# Tuning an antibody Fv against an ApeA N-terminal domain-containing protein

The starting design is an antibody Fv that sits across helices and loops of its target, an ApeA N-terminal domain-containing protein from Pseudomonadota. The target sequence may represent just one domain of that protein. Nothing here has been measured in a laboratory: the structures and all effects on binding are computed.

Target: MDDLNDFYRNITFFKEYDGNSFIGRWLDYSEWNDFEYFKLEKSLLNIARMYSEKGELEQDILIGVMRIIELMMVSNWGRFEINDLDIYARYERFKYVLARLFFKEDIFLDEFDCQPKIKK

Starting design: VH: QITLKESGPTLVKPTQTLTLTCTFSGFSPSIRQGFDSWIRQPPGKALEWLASIFRNDKKYNNPSLKSRLTVTKDTSKNQVVLTMTNMDPVDTATYYCARDVIDLEKLEDYMIWGQGTLVTVSS VL: DIQMTQSPSSLSTSVGDRVTITCRASQDIYNFLAWYQQKPGKAPKLLIYAASTLLSGVASRFSGSGSGTDFTFTISSLQPEDVATYFCQQDFTNYDTFGQGTKLEIK

Folding the sequences together gives this model.
Amino acid sequence: MDDLNDFYRNITFFKEYDGNSFIGRWLDYSEWNDFEYFKLEKSLLNIARMYSEKGELEQDILIGVMRIIELMMVSNWGRFEINDLDIYARYERFKYVLARLFFKEDIFLDEFDCQPKIKK
Amino acid sequence: QITLKESGPTLVKPTQTLTLTCTFSGFSPSIRQGFDSWIRQPPGKALEWLASIFRNDKKYNNPSLKSRLTVTKDTSKNQVVLTMTNMDPVDTATYYCARDVIDLEKLEDYMIWGQGTLVTVSS
Amino acid sequence: DIQMTQSPSSLSTSVGDRVTITCRASQDIYNFLAWYQQKPGKAPKLLIYAASTLLSGVASRFSGSGSGTDFTFTISSLQPEDVATYFCQQDFTNYDTFGQGTKLEIK
């Protein structure tokens, strides 16, 4: 699916893995890249919608989500270079999306900013 | 498998400029690295972070020393260089370089440290 | 600027005793705290990152806990080889900050 390419680009196990994806830039540069983050987030929201509608997912998707969660748990997000952007809101938003992927419920991001913030 | 070694003068006179080089050697395909740091420790005292340089060339200097510090990379030599101006006896310390890494096989995020080099600043 | 306040500055206790060292951050750093062990003449050695995650190969008697601003490092049963200085480090920002250290000795 075109909507899931940005998911597969972020998984080190897969042939689609791209060193310029959100995860790629995190691992190679300790960089939080907003553009790549929101591409990944959009694909995660599509995965959640597919699961809510169909009740099942491809094994690849489950493996990839587990990999992202593993990397999130072991990495020092505070060391990220993000050009003065606010990492707090972004990290909390990412955790929230990942925590709700499989609830079979709509994921509401109204409590989070829909646009990148510039750190003041 | 990856190792770091600090090199440079061990004795510096007050007002002189200190230049230290960190040389990286070894390779591990499961290791990714995002930034390198310089940290110092005066004898018997706490560690003090000096500066970091990221692989995307962003640099961060300790605000209390920022005008004295320059950190650069020489990728052709696999080296990171610290320059510190206007040395004073209070700058006598062991100077360490360190590299932040994530090990994709062990799923660990940690720093690899050099053994350190003592720099004495005295007349 | 995030200040890290570590206590006690030194601690002398007996082999087999439980050791507790605390570290307080001047602002919320979530769980972005590491604990290091340093023996004389050696570089620091990382024991714990993300407040509570033990590095592989580190003895299970070491543990860490806490989040936000208050963090605790524990040695459940002190061994002779644990004599060292222990440091916390916040790694929430790109401006690294270390605690002052706790020198641990055996009576």

Residues are numbered sequentially along each chain. Binder residues are labelled VH or VL.

At one side of the site, VH Arg32 and VH Leu104 rest against target Leu27, and the arginine also forms a salt bridge with target Asp28. VH Leu107 lies on target Glu70 and Val74, while VL Phe32 covers the target from Asn76 to Gly78. Target Arg79 pairs with VH Asp100 and VL Asp91 and is flanked by VH Phe35 and VH Met111. Further along, VH Lys58 makes a salt bridge with target Glu81.

## Around target Leu27 and Arg79

The first mutant, VH L104W, is expected to weaken the complex with the target. The original leucine, in CDR-H3, makes a nonpolar contact with target Leu27. The tryptophan cannot be placed reliably, so its contacts are unknown. Its broad, rigid ring may fit poorly where the leucine sits. The starting design stays in place.

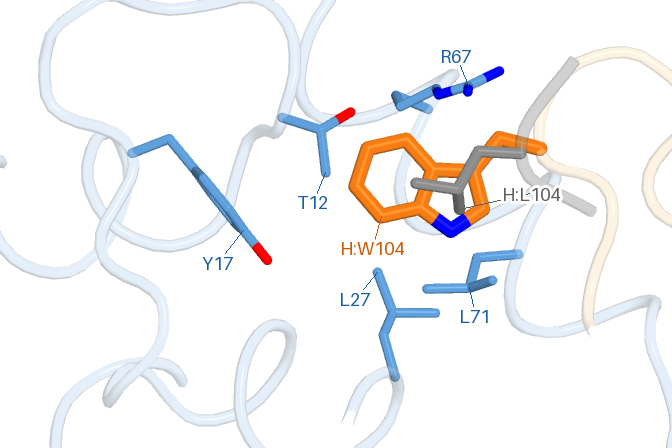
VH L104W near target Thr12, Tyr17, Leu27, Arg67 and Leu71, with the old side chain in gray, the new one in orange and target residues in blue. In every panel, a dashed line is a polar contact in that particular model; the text goes by what most predictions agree on, which may be fewer bonds.

If the binder is given VH F35D with VL Y49W, it will likely bind the target worse. VH Phe35, in CDR-H1, lies against target Arg79, and the framework residue VL Tyr49 only grazes target Val74. Neither replacement has a dependable modelled position. Aspartate may look like a natural partner for arginine, but it gives up the aromatic surface on which an arginine can rest. That loss or the larger framework ring could be responsible, and both edits are dropped.

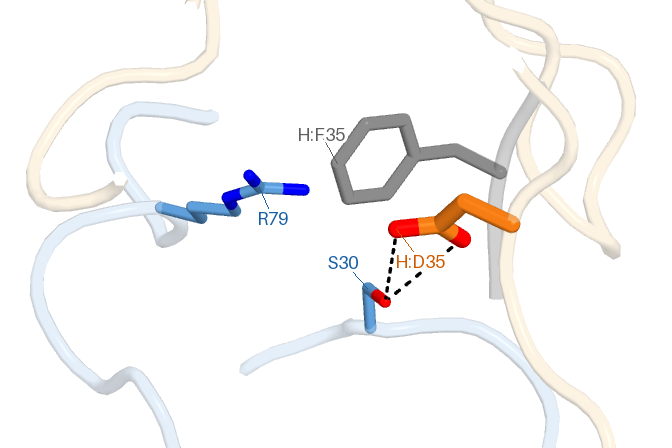
VH F35D beside target Ser30 and Arg79.

With VH L104I, the predicted association with the target improves greatly. Isoleucine keeps the contact with target Leu27, reaches target Leu71 as well, and makes a hydrogen bond from its backbone to target Arg67. Elsewhere, VH Tyr60 stops packing against target Glu81. Leucine and isoleucine are the same size, but isoleucine branches closer to the backbone, which may seat both the side chain and the loop more snugly against these helices. This mutant becomes the best design so far.

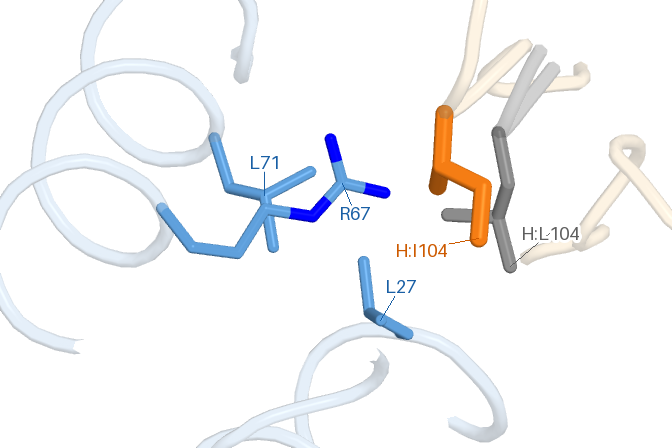
VH L104I with target Leu27, Arg67 and Leu71.

## The VL loops and their VH neighbours

Versus the best design so far, VL Y30F is predicted to bind about equally well. Either ring at this CDR-L1 position leans on target Tyr88, which suggests that the contact has little need of the binder's hydroxyl group. The tyrosine is retained.

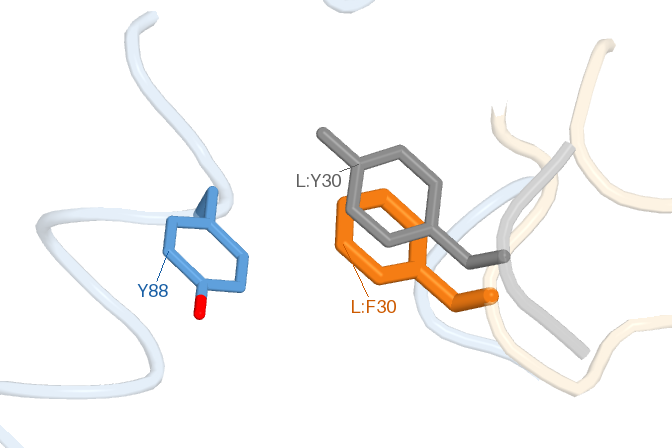
VL Y30F next to target Tyr88.

VH R32V/L107N is expected to weaken the complex severely. Before the edits, VH Arg32 in CDR-H1 engages target Leu27 and Asp28, and VH Leu107 in CDR-H3 covers target Glu70 and Val74. The placement of the new residues is uncertain. Valine cannot form the salt bridge, however, and polar asparagine is a poor substitute for leucine's greasy surface. Either loss could matter, and the pair is discarded.

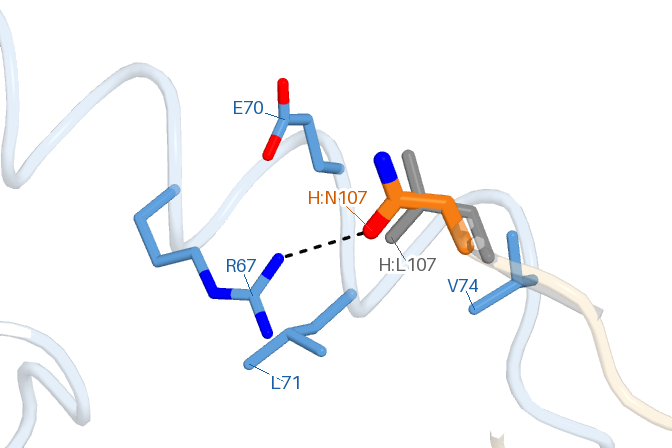
VH L107N among target Arg67, Glu70, Leu71 and Val74.

Given VL N94Y, the binder will likely hold the target much as before. In the best design so far, this CDR-L3 asparagine hydrogen-bonds to the backbone of target Arg79, whereas tyrosine finds no lasting contact. The bond may be worth little, as often happens when water can satisfy the same groups. The edit is not carried forward.

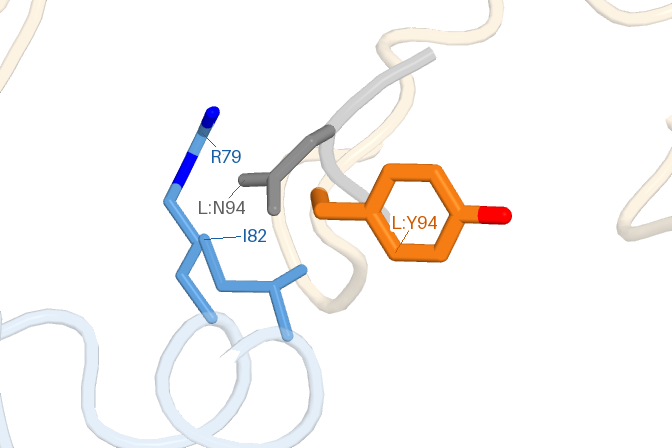
VL N94Y near target Arg79 and Ile82.

With VH R32Y and VL D91F together, the modelled association deteriorates. VH Tyr32 still rests on target Leu27 but loses the salt bridge to target Asp28. In CDR-L3, VL Phe91 trades the aspartate's hydrogen bonding to target Asn76 for packing against that residue and target Arg79. The rings apparently fail to repay the polar interactions they remove, although this mutant alone cannot show which loss counts more. Neither edit is kept.

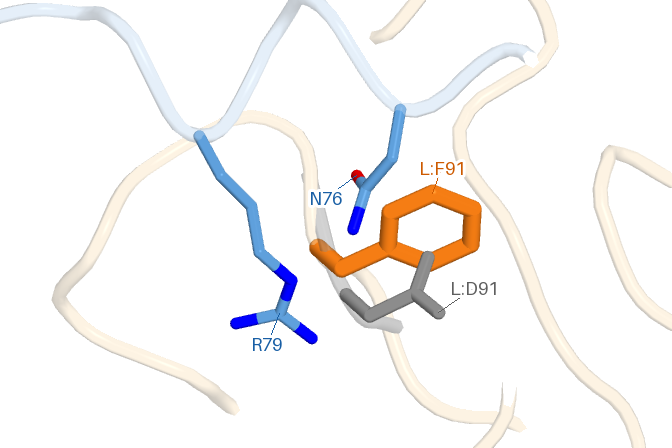
VL D91F with target Asn76 and Arg79.

## Target Tyr29, Asn76 and the surface under CDR-H3

Compared with the best design so far, VH G34P/F54Y is predicted to bind better. VH Gly34 in CDR-H1 only brushes target Ser30, while proline settles against target Tyr29. In CDR-H2, VH Tyr54 keeps the phenylalanine's contact with target Ser30 and also meets target Tyr29. Proline offers a nonpolar ring that suits an aromatic partner, and it may also steady a loop that glycine leaves flexible. This comparison does not separate the edits, and both are carried forward.

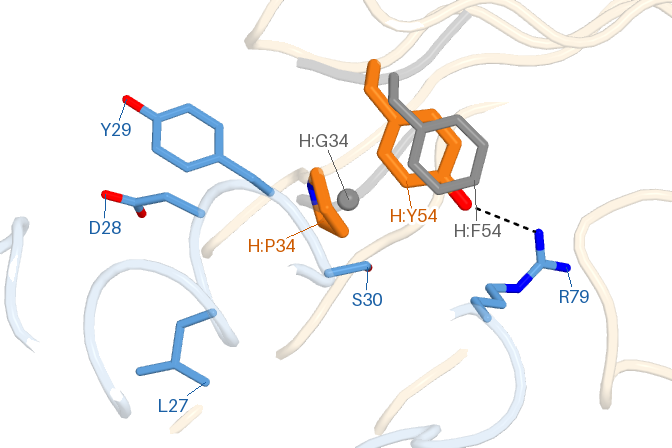
VH G34P/F54Y alongside target Leu27, Asp28, Tyr29, Ser30 and Arg79.

VL D91F/N94P is expected to leave the strength of the complex about unchanged. VL Phe91 again replaces hydrogen bonding to target Asn76 with packing. VL Pro94 gives up the asparagine's hydrogen bond and packing at target Arg79 and merely skims target Gly78 and Arg79. VL Tyr30 and VL Phe92 also lose their hold on target Trp77. The contacts do not explain why this costs so little. The tolerance hints that VH R32Y was the more harmful edit in the earlier pairing with VL D91F, though the backgrounds differ. This mutant is set aside.

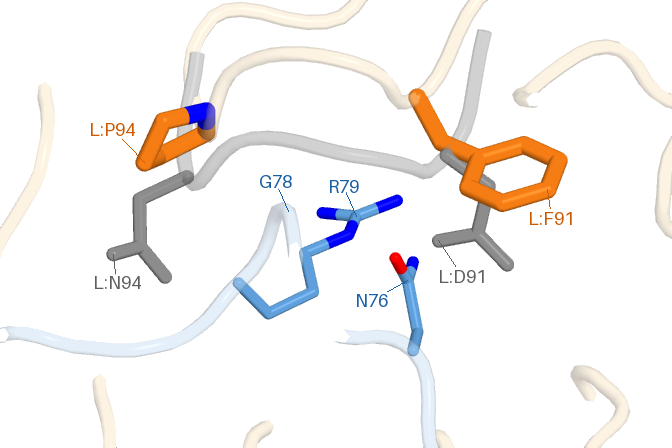
VL D91F/N94P facing target Asn76, Gly78 and Arg79.

If the binder receives VH I104R/E108D, it will likely bind far worse. VH Ile104 sits against target Leu27 and Leu71 with its backbone bonded to target Arg67, whereas VH Glu108 hardly reaches target Val74. No trustworthy arrangement emerges for either new residue. A positive charge among leucines and beside another arginine is a plausible cause, but shortening the nearby acid could also disturb CDR-H3. Both edits are rejected.

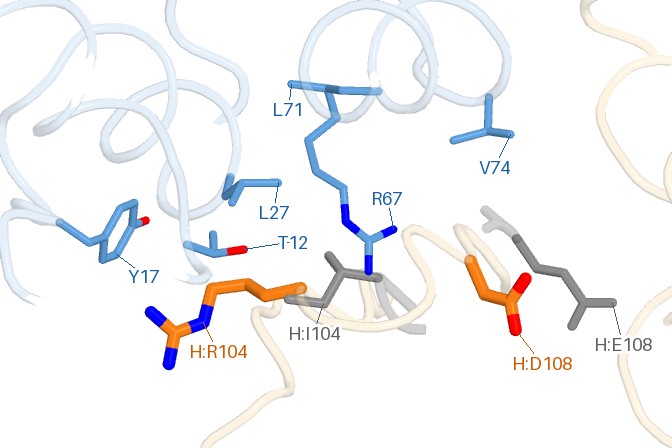
VH I104R/E108D with target Thr12, Tyr17, Leu27, Arg67, Leu71 and Val74.

With VH P34L and VL D91H, the computed association deteriorates sharply. VH Leu34 contacts target Leu27 in place of the proline's partner, target Tyr29. VL His91 preserves the hydrogen bonding to target Asn76 and adds packing there, and VH Arg55 gains contact with target Asp28. Added contacts are thus no guarantee of a better design. Losing the proline's fit or stiffness may explain the result, although the histidine could share the blame. The best design so far is unchanged.

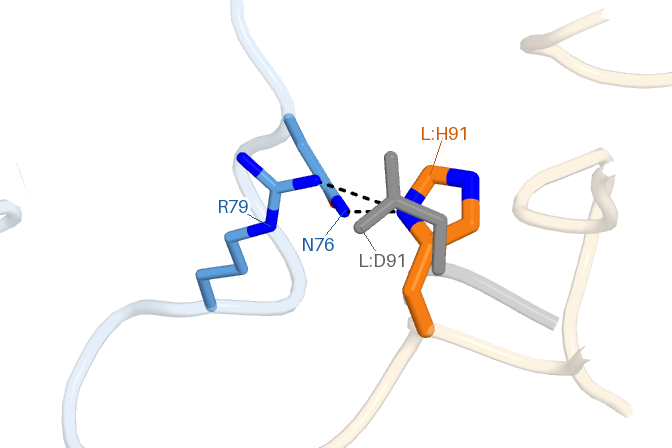
VL D91H beside target Asn76 and Arg79.

## Along target Val74 to Glu81

Versus the best design so far, VH D109N with VL N94P is predicted to bind better. VH Asp109, in CDR-H3, has only glancing contact with target Val74, Ser75 and Asn76. Asparagine packs against target Val74 and hydrogen-bonds to the backbone of target Asn76. VL Pro94 again surrenders the bond to target Arg79 and lightly touches the target from Gly78 to Phe80, while VL Tyr30 and VL Phe92 again leave target Trp77. The closer contacts arise on the VH side, where a neutral amide may be easier to bury than a charge, but neither edit is tested alone. Both join the best design so far.

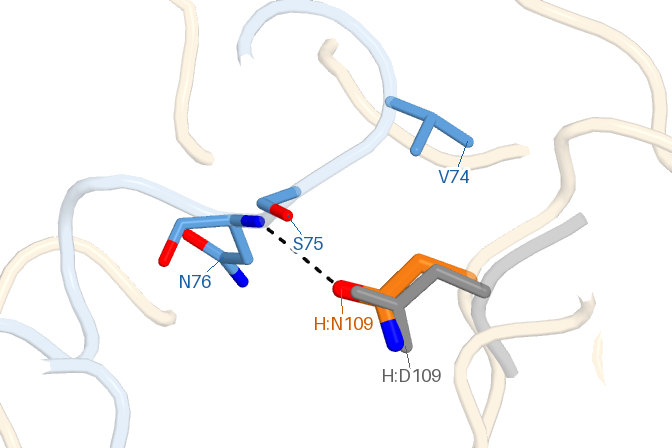
VH D109N with target Val74, Ser75 and Asn76.

VH Y60K/I104F is expected to weaken the complex greatly. In CDR-H2, VH Tyr60 is only just in reach of target Glu81, and lysine makes no stable contact. VH Phe104 retains the isoleucine's packing, now on target Thr12, Leu27 and Leu71, and its backbone bond to target Arg67. The clearer losses lie elsewhere: the salt bridge from VH Lys58 to target Glu81, and the contact of VL Phe32 with target Gly78. The new lysine may disturb its like-charged neighbour, or the larger ring may shift the whole Fv. Neither edit is adopted.

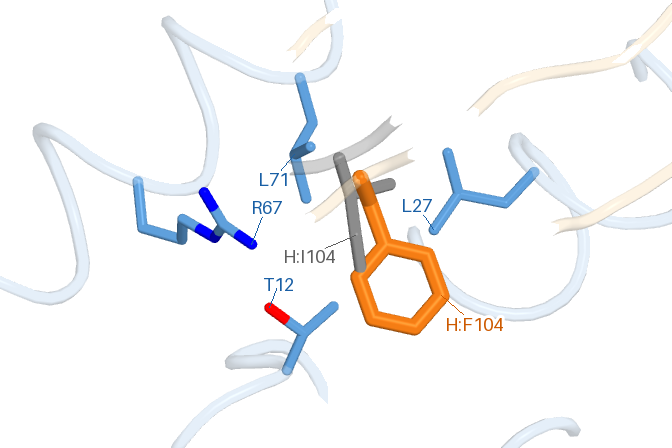
VH I104F among target Thr12, Leu27, Arg67 and Leu71.

If the binder is given VL T93V, it will likely bind about as well as before. This CDR-L3 threonine grazes target Gly78 and Arg79, and the similarly shaped valine grazes only the glycine. So marginal a contact probably makes little use of the hydroxyl group. Threonine stays.

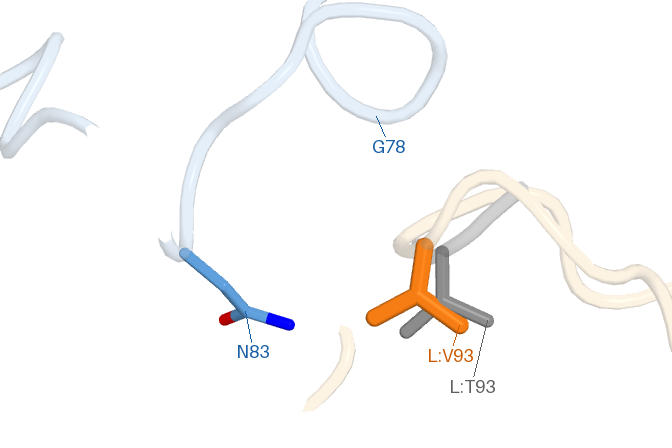
VL T93V near target Gly78 and Asn83.

With VH Y54F, the predicted association seems to hold. Restoring phenylalanine removes the tyrosine's present hydrogen bond to the backbone of target Arg79, but the ring packs on that residue and still meets target Ser30. VL Phe32 loses contact with target Gly78. The hydroxyl appears dispensable, which suggests that VH G34P supplied most of the earlier joint gain, though other edits have been added since. The tyrosine is kept.

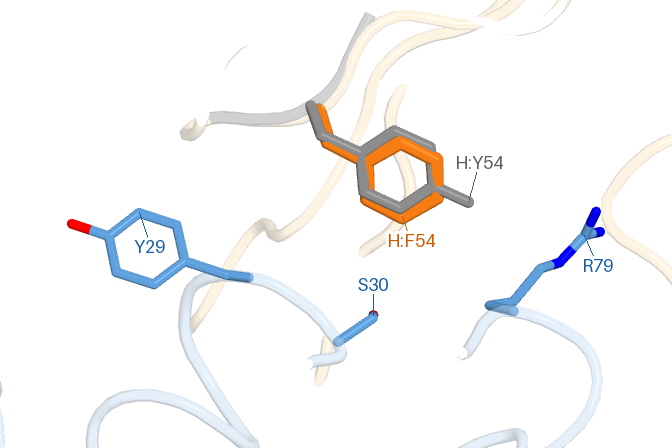
VH Y54F with target Tyr29, Ser30 and Arg79.

## The interface as a whole

The best design overall carries VH G34P/F54Y/L104I/D109N and VL N94P. It is predicted to bind far better than the starting design, and its interface is modelled with confidence.

Final design: VH: QITLKESGPTLVKPTQTLTLTCTFSGFSPSIRQPFDSWIRQPPGKALEWLASIYRNDKKYNNPSLKSRLTVTKDTSKNQVVLTMTNMDPVDTATYYCARDVIDIEKLENYMIWGQGTLVTVSS VL: DIQMTQSPSSLSTSVGDRVTITCRASQDIYNFLAWYQQKPGKAPKLLIYAASTLLSGVASRFSGSGSGTDFTFTISSLQPEDVATYFCQQDFTPYDTFGQGTKLEIK

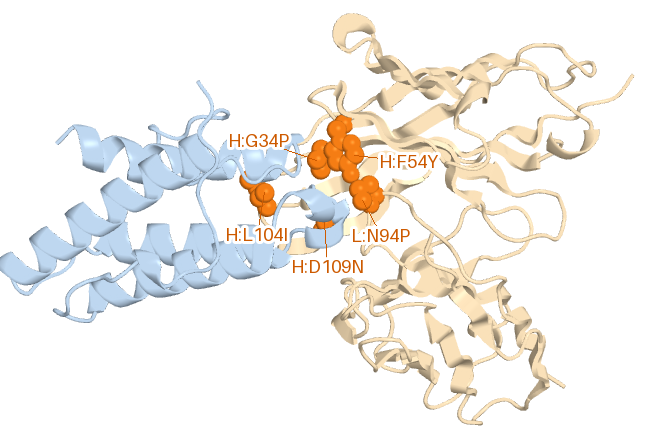
The whole final complex, with the target in pale blue, the binder in pale orange and side chains that differ from the start as orange spheres.

The predictions most clearly favor isoleucine at VH position 104, a compact, branched side chain against target Thr12, Leu27 and Leu71, with its backbone bonded to target Arg67. On the evidence of paired edits, they also favor VH Pro34 against target Tyr29 and a neutral amide at VH position 109 beside target Val74 and Asn76. Either phenylalanine or tyrosine serves at VH position 54 and VL position 30, and VL positions 93 and 94 appear tolerant of the substitutions tried.

Around this packing, the favored design matches the target's charges: VH Arg32 and VH Arg55 pair with target Asp28, VH Lys58 with target Glu81, and VL Asp96 with target Arg79. The predictions argue against tryptophan at VH position 104. Less directly, because the edits come in pairs, they discourage phenylalanine or arginine there, replacing VH Arg32 or VH Pro34, and putting small polar residues in place of VH Phe35 or VH Leu107.